Substitutions in a minibinder against a Planctomycetia class I SAM-dependent methyltransferase

The starting design is a 70-residue, four-helix minibinder set against a mostly helical site on a class I SAM-dependent methyltransferase from Planctomycetia. All structures and effects on binding here come from computation, not experiment.

Target: MSQLGTLKHAYLSYFSQPATDRVIYRLIDKHPVRSILELGVGDAVRAERMISLASRQQADVELRYIGIDLFEDRPAGAPQIALKQAYLQLRQQNVKVRLVPGDPLEALTRIANEITGIDLVVVAGDQEPASMARAWMFLPRMVHGETIFLAQAVDPQGRLGDFAPLTRQQVDELACQGGRRRRLAA

Starting design: MEDYSKEELEEFFDYLSKNMPAYFKQLLETGTEEEFVEYMGDDLSEEDKRRGRSSFKELRELYKEYKRLQ

The binder's first helix lies along target L4, L7, K8 and Y11. Its middle helices meet target F15, and its fourth reaches target Y14 and several charged residues. Each trial alters the best design so far, called the reference, and all substitutions are in the binder.

Trial 1. Computationally, the binder carrying L16N+L44E binds far less favorably than the reference. In the reference, L16 in helix 1 rests on target Y11 and loop residue L44 on target R26. The variant has no reliable pose. Lost hydrophobic packing is a plausible cause, though neither substitution is tested alone.

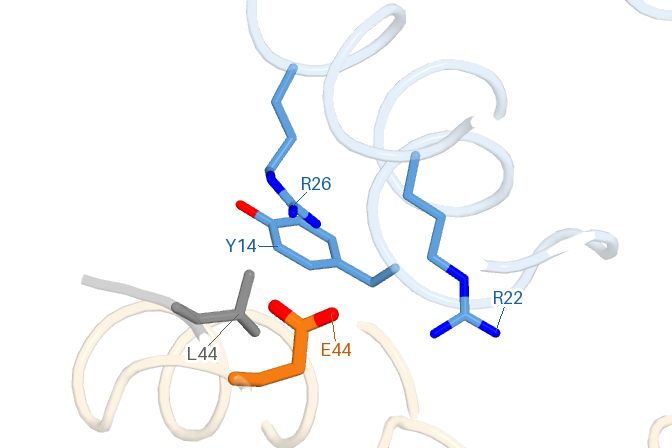
L44E near target Y14, R22 and R26, with the old side chain gray, the new one orange and target residues blue. In every panel, a dashed line is a polar contact in that particular model; the text goes by what most predictions agree on, which may be fewer bonds.

Trial 2. Predicted affinity following E2S+V37I turns out higher. Loop residue E2 only grazes target Q3, while S2 has no lasting contact, and neither does position 37 in helix 3 before or after. The contacts do not explain the gain. Both substitutions enter the reference.

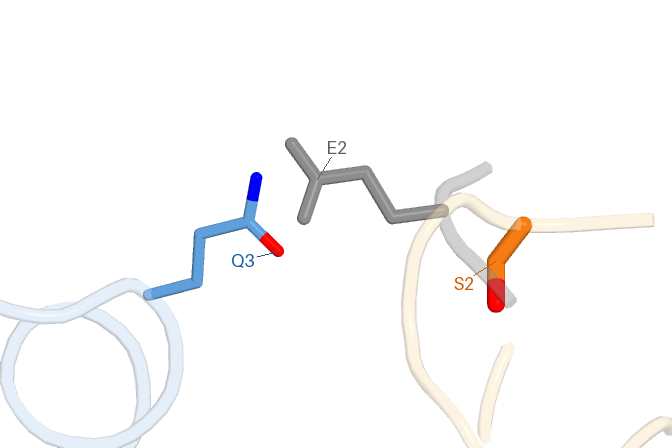
E2S beside target Q3.

Trial 3. The computed verdict on Y39M+D43R is strongly destabilizing for binding. Y39, in helix 3, packs against target F15 and hydrogen-bonds to its backbone and to target Q17. Methionine keeps the packing and makes a backbone hydrogen bond with target R22, but loses both original bonds. In the following loop, R43 turns a like-charge encounter with target D162 into a salt bridge, which seems unable to compensate.

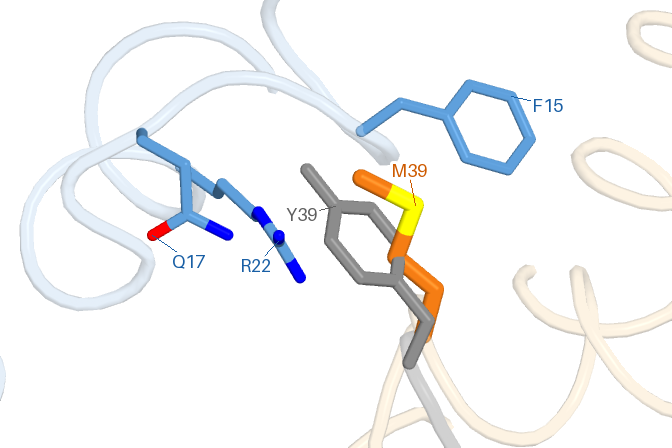
Y39M with target F15, Q17 and R22.

Trial 4. As for Y15F+Y39K, the binder ends up binding far worse in the model. Position 15, in helix 1, still leans on target K8. K39 gives up the tyrosine's packing and hydrogen bonds, leaving a backbone bond with target R22. Binder Y23 takes up contacts with target F15 and Q17, apparently a poor replacement for Y39.

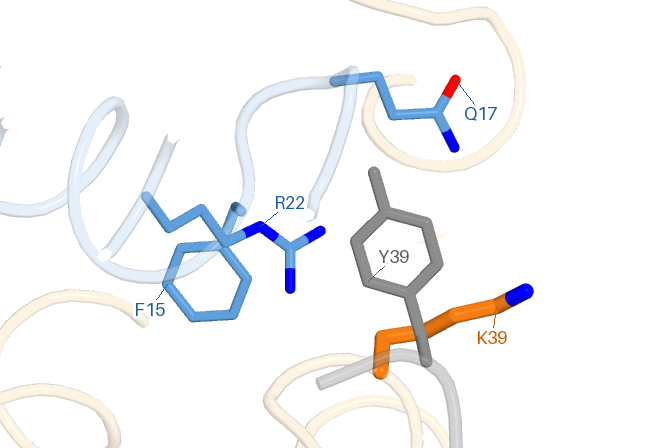
Y39K with target F15, Q17 and R22.

Trial 5. The binder carrying F12V+L59F is computed to bind much less well than the reference. F12, in helix 1, covers target L4, L7 and K8, whereas the short valine reaches only L4. In helix 4, F59 adds target L7 and Y11 to the leucine's contact with target F15. Either a gap at 12 or crowding at 59 could be responsible.

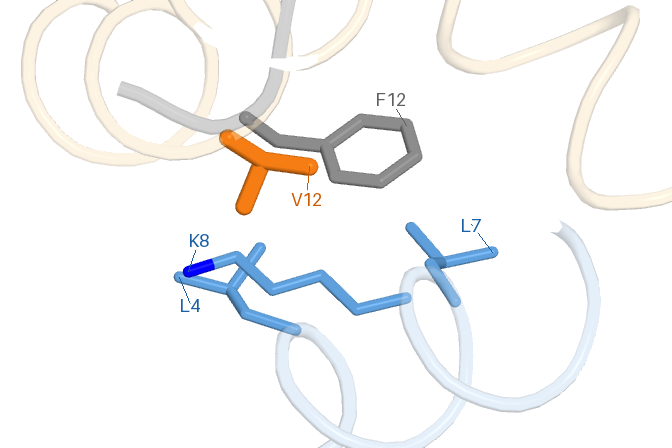
F12V with target L4, L7 and K8.

Trial 6. Modelled affinity following F12M turns out far lower. Methionine retains target L4 and L7 but loses K8, and binder E11 replaces E8 against target L4. Hydrophobicity alone is evidently insufficient here, and a flexible, unbranched chain may fit the patch poorly.

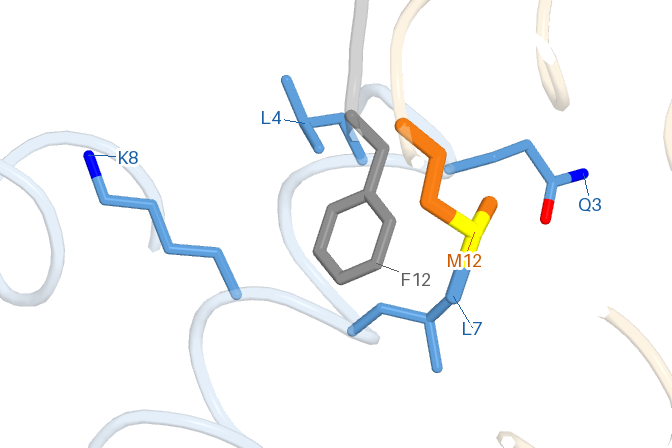
F12M with target Q3, L4, L7 and K8.

Trial 7. For D48K, the prediction is severe destabilization of binding. D48, in helix 4, hydrogen-bonds to target Y14 and forms a salt bridge with target R26. Lysine packs against both but makes neither bond, and sets a positive charge beside the arginine. This spot appears to need an acidic partner.

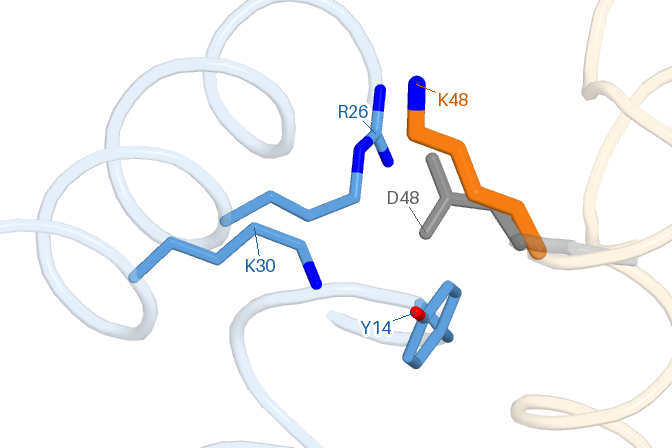
D48K with target Y14, R26 and K30.

Trial 8. As for L44R, the binder is expected to bind far worse. The loop leucine only brushes target R26 in the reference. Arginine brings like charge close to target R22 and R26, and binder D48 loses its hydrogen bond to target Y14. Repulsion probably matters more than the lost leucine contact.

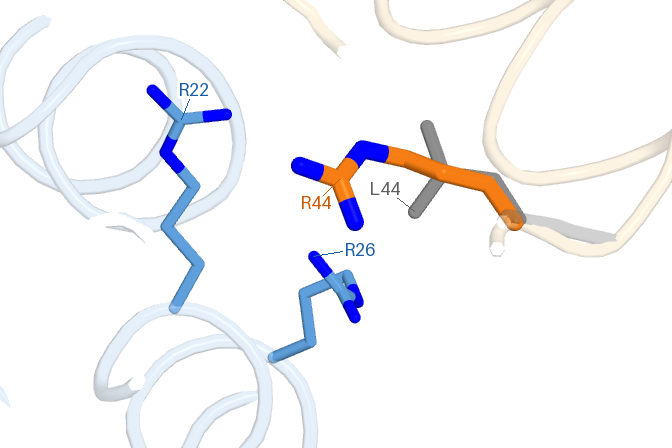
L44R near target R22 and R26.

Trial 9. Computationally, the binder carrying N19Y+L62N compares unfavorably with the reference. N19, in helix 1, makes a backbone hydrogen bond with target Y11, which the bulkier tyrosine hardly reaches. N62, in helix 4, still meets target L7, though a polar amide is a less natural partner for leucine. Binder Y15 and M20 also lose their packing, and the two substitutions' effects cannot be separated.

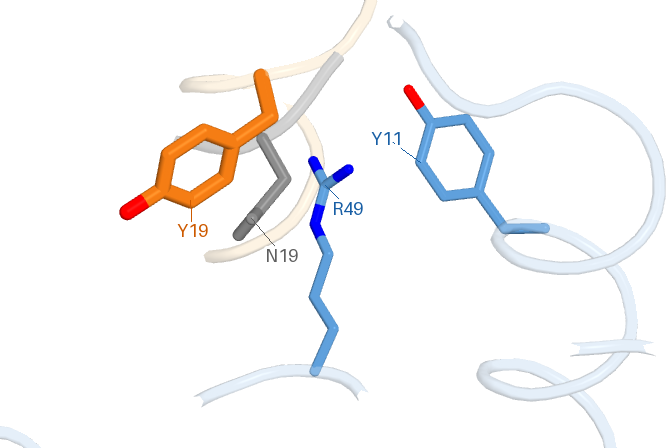
N19Y with target Y11 and R49.

Trial 10. Predicted affinity following E10K+Y15F is essentially unchanged, and the reference stays. Position 10, in helix 1, has no persistent target contact either way. F15 of the binder keeps target K8 and adds target L12. The tyrosine hydroxyl therefore seems dispensable, which points to Y39K as the likelier cause in trial 4.

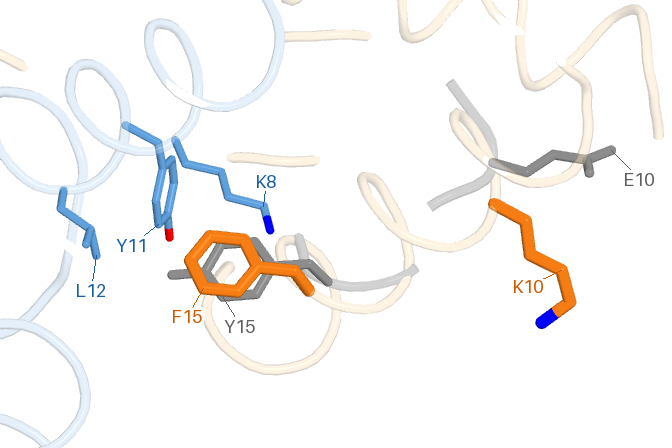
Y15F+E10K with target K8, Y11 and L12.

Trial 11. The computed verdict on N19Q is stabilizing for binding. In place of the backbone hydrogen bond with target Y11, glutamine packs on that ring and hydrogen-bonds to target R49. Its extra methylene plausibly lets a neutral amide serve both partners. N19Q joins the reference.

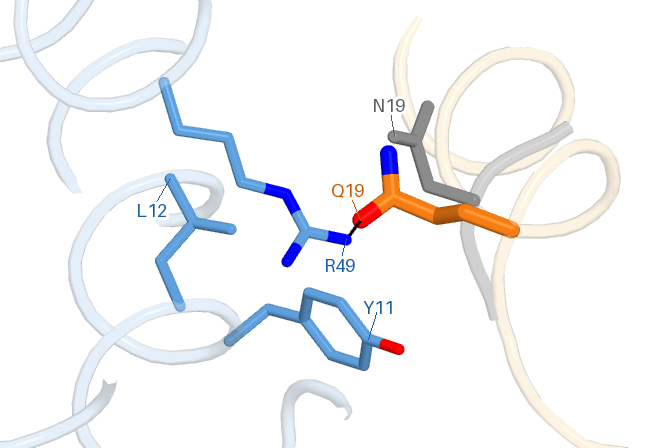
N19Q with target Y11, L12 and R49.

Trial 12. As for M20L+M40K, modelled binding ends up far worse. Loop position 20 keeps its contact with target Y11. In helix 3, M40 packs on target Y14 and makes a backbone hydrogen bond with target R22. Lysine instead bonds to the backbone of Y14 and puts positive charge near R22. Binder Y39 also loses its hold on target F15 and Q17, making M40K the stronger suspect.

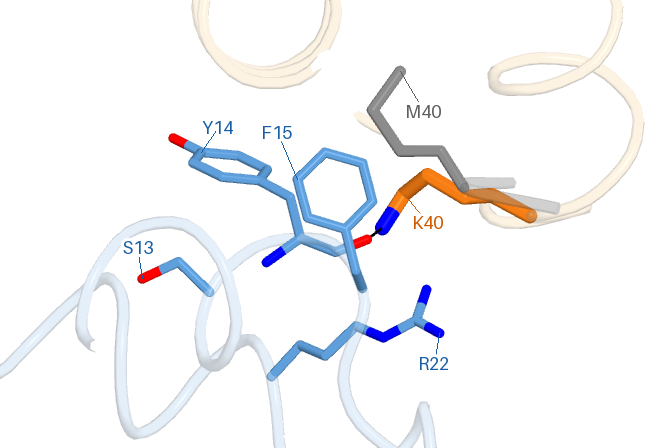
M40K with target S13, Y14, F15 and R22.

Trial 13. The binder carrying Y15N+D43V is predicted to bind much less favorably than the reference. No dependable pose emerges, so the new contacts are unknown. Asparagine removes the ring that lies on target K8, and valine removes the like charge near target D162. Either could be at fault, including through the shape of the loop at 43.

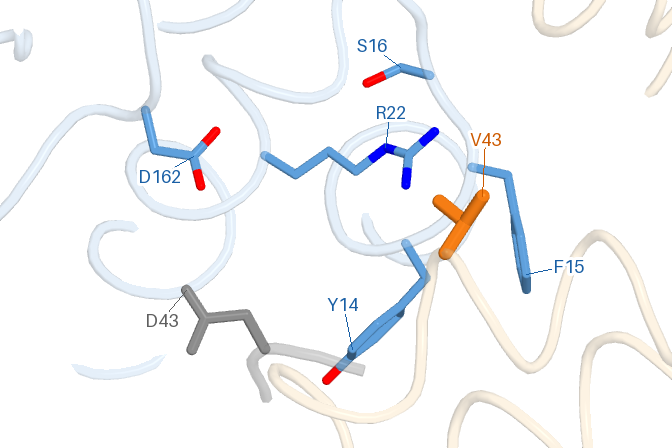
D43V, laid onto the reference's pose, with target Y14, F15, S16, R22 and D162.

Trial 14. Computed affinity following Q19R+L62A turns out lower. R19 scarcely meets target Y11 and loses the hydrogen bond to target R49, an unsuitable partner for another arginine. A62 still touches target L7, with a smaller side chain. Both changes may contribute.

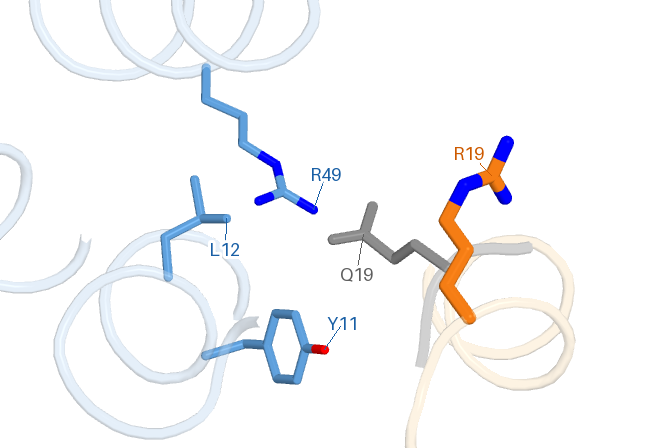
Q19R with target Y11, L12 and R49.

Trial 15. For L59R, the prediction is strong destabilization of binding. The helix 4 leucine packs against target F15. Arginine leaves that ring for target L7 and A10 and hydrogen-bonds to the backbone of L7, while binder E11 gains a salt bridge with target K8. These gains probably cannot pay for placing a charge among nonpolar residues.

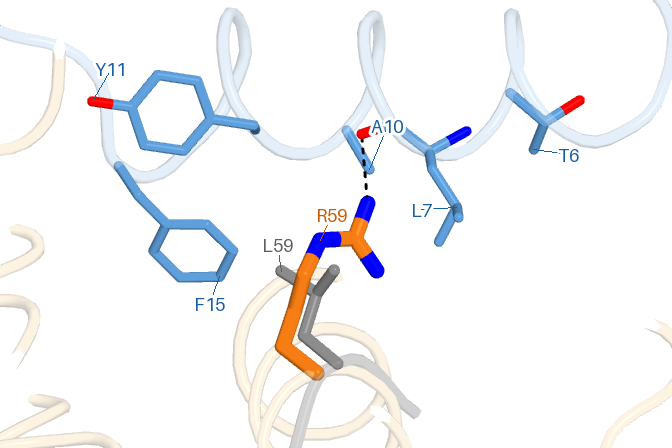
L59R with target T6, L7, A10, Y11 and F15.

Trial 16. As for F12L+F36I, the binder ends up binding better in the model. In this reference F12 contacts target L7 and K8, and leucine shifts to target L4 and L7. Position 36, in helix 3, has no stable target contact before or after. Binder E11 pairs with target K8, and binder L59 gains target L7. Since methionine at 12 reaches the same two leucines and fares badly, side-chain shape or F36I may make the difference. Both substitutions are kept.

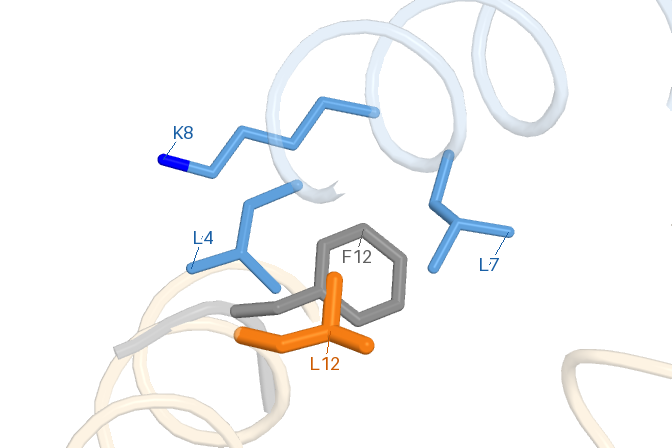
F12L with target L4, L7 and K8.

The best design overall carries E2S+F12L+N19Q+F36I+V37I. It is predicted to bind far better than the start, and its modelled interface is confident.

Final design: MSDYSKEELEELFDYLSKQMPAYFKQLLETGTEEEIIEYMGDDLSEEDKRRGRSSFKELRELYKEYKRLQ

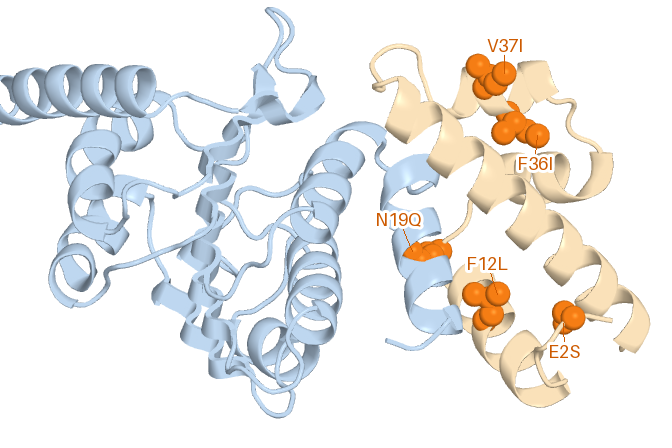
The final complex, with the target pale blue, the binder pale orange and side chains that differ from the start as orange spheres.

The predictions favor hydrophobic cover along target L4, L7, Y11 and F15. That means leucine or phenylalanine at binder position 12 (leucine is tested only with I36), leucine at 59 and probably at 16 and 62, and an aromatic ring at 15 against target K8. They also favor glutamine at 19 to span target Y11 and R49, tyrosine at 39 for target F15 and Q17, and aspartate at 48 for target Y14, R26 and K30.

The clearest things to avoid are positive charge at binder 44 or 48, and probably 40, near the target's R22 and R26, as well as arginine at 59 and methionine at 12. In these models, a new salt bridge or hydrogen bond is no assurance of improvement when it costs established packing.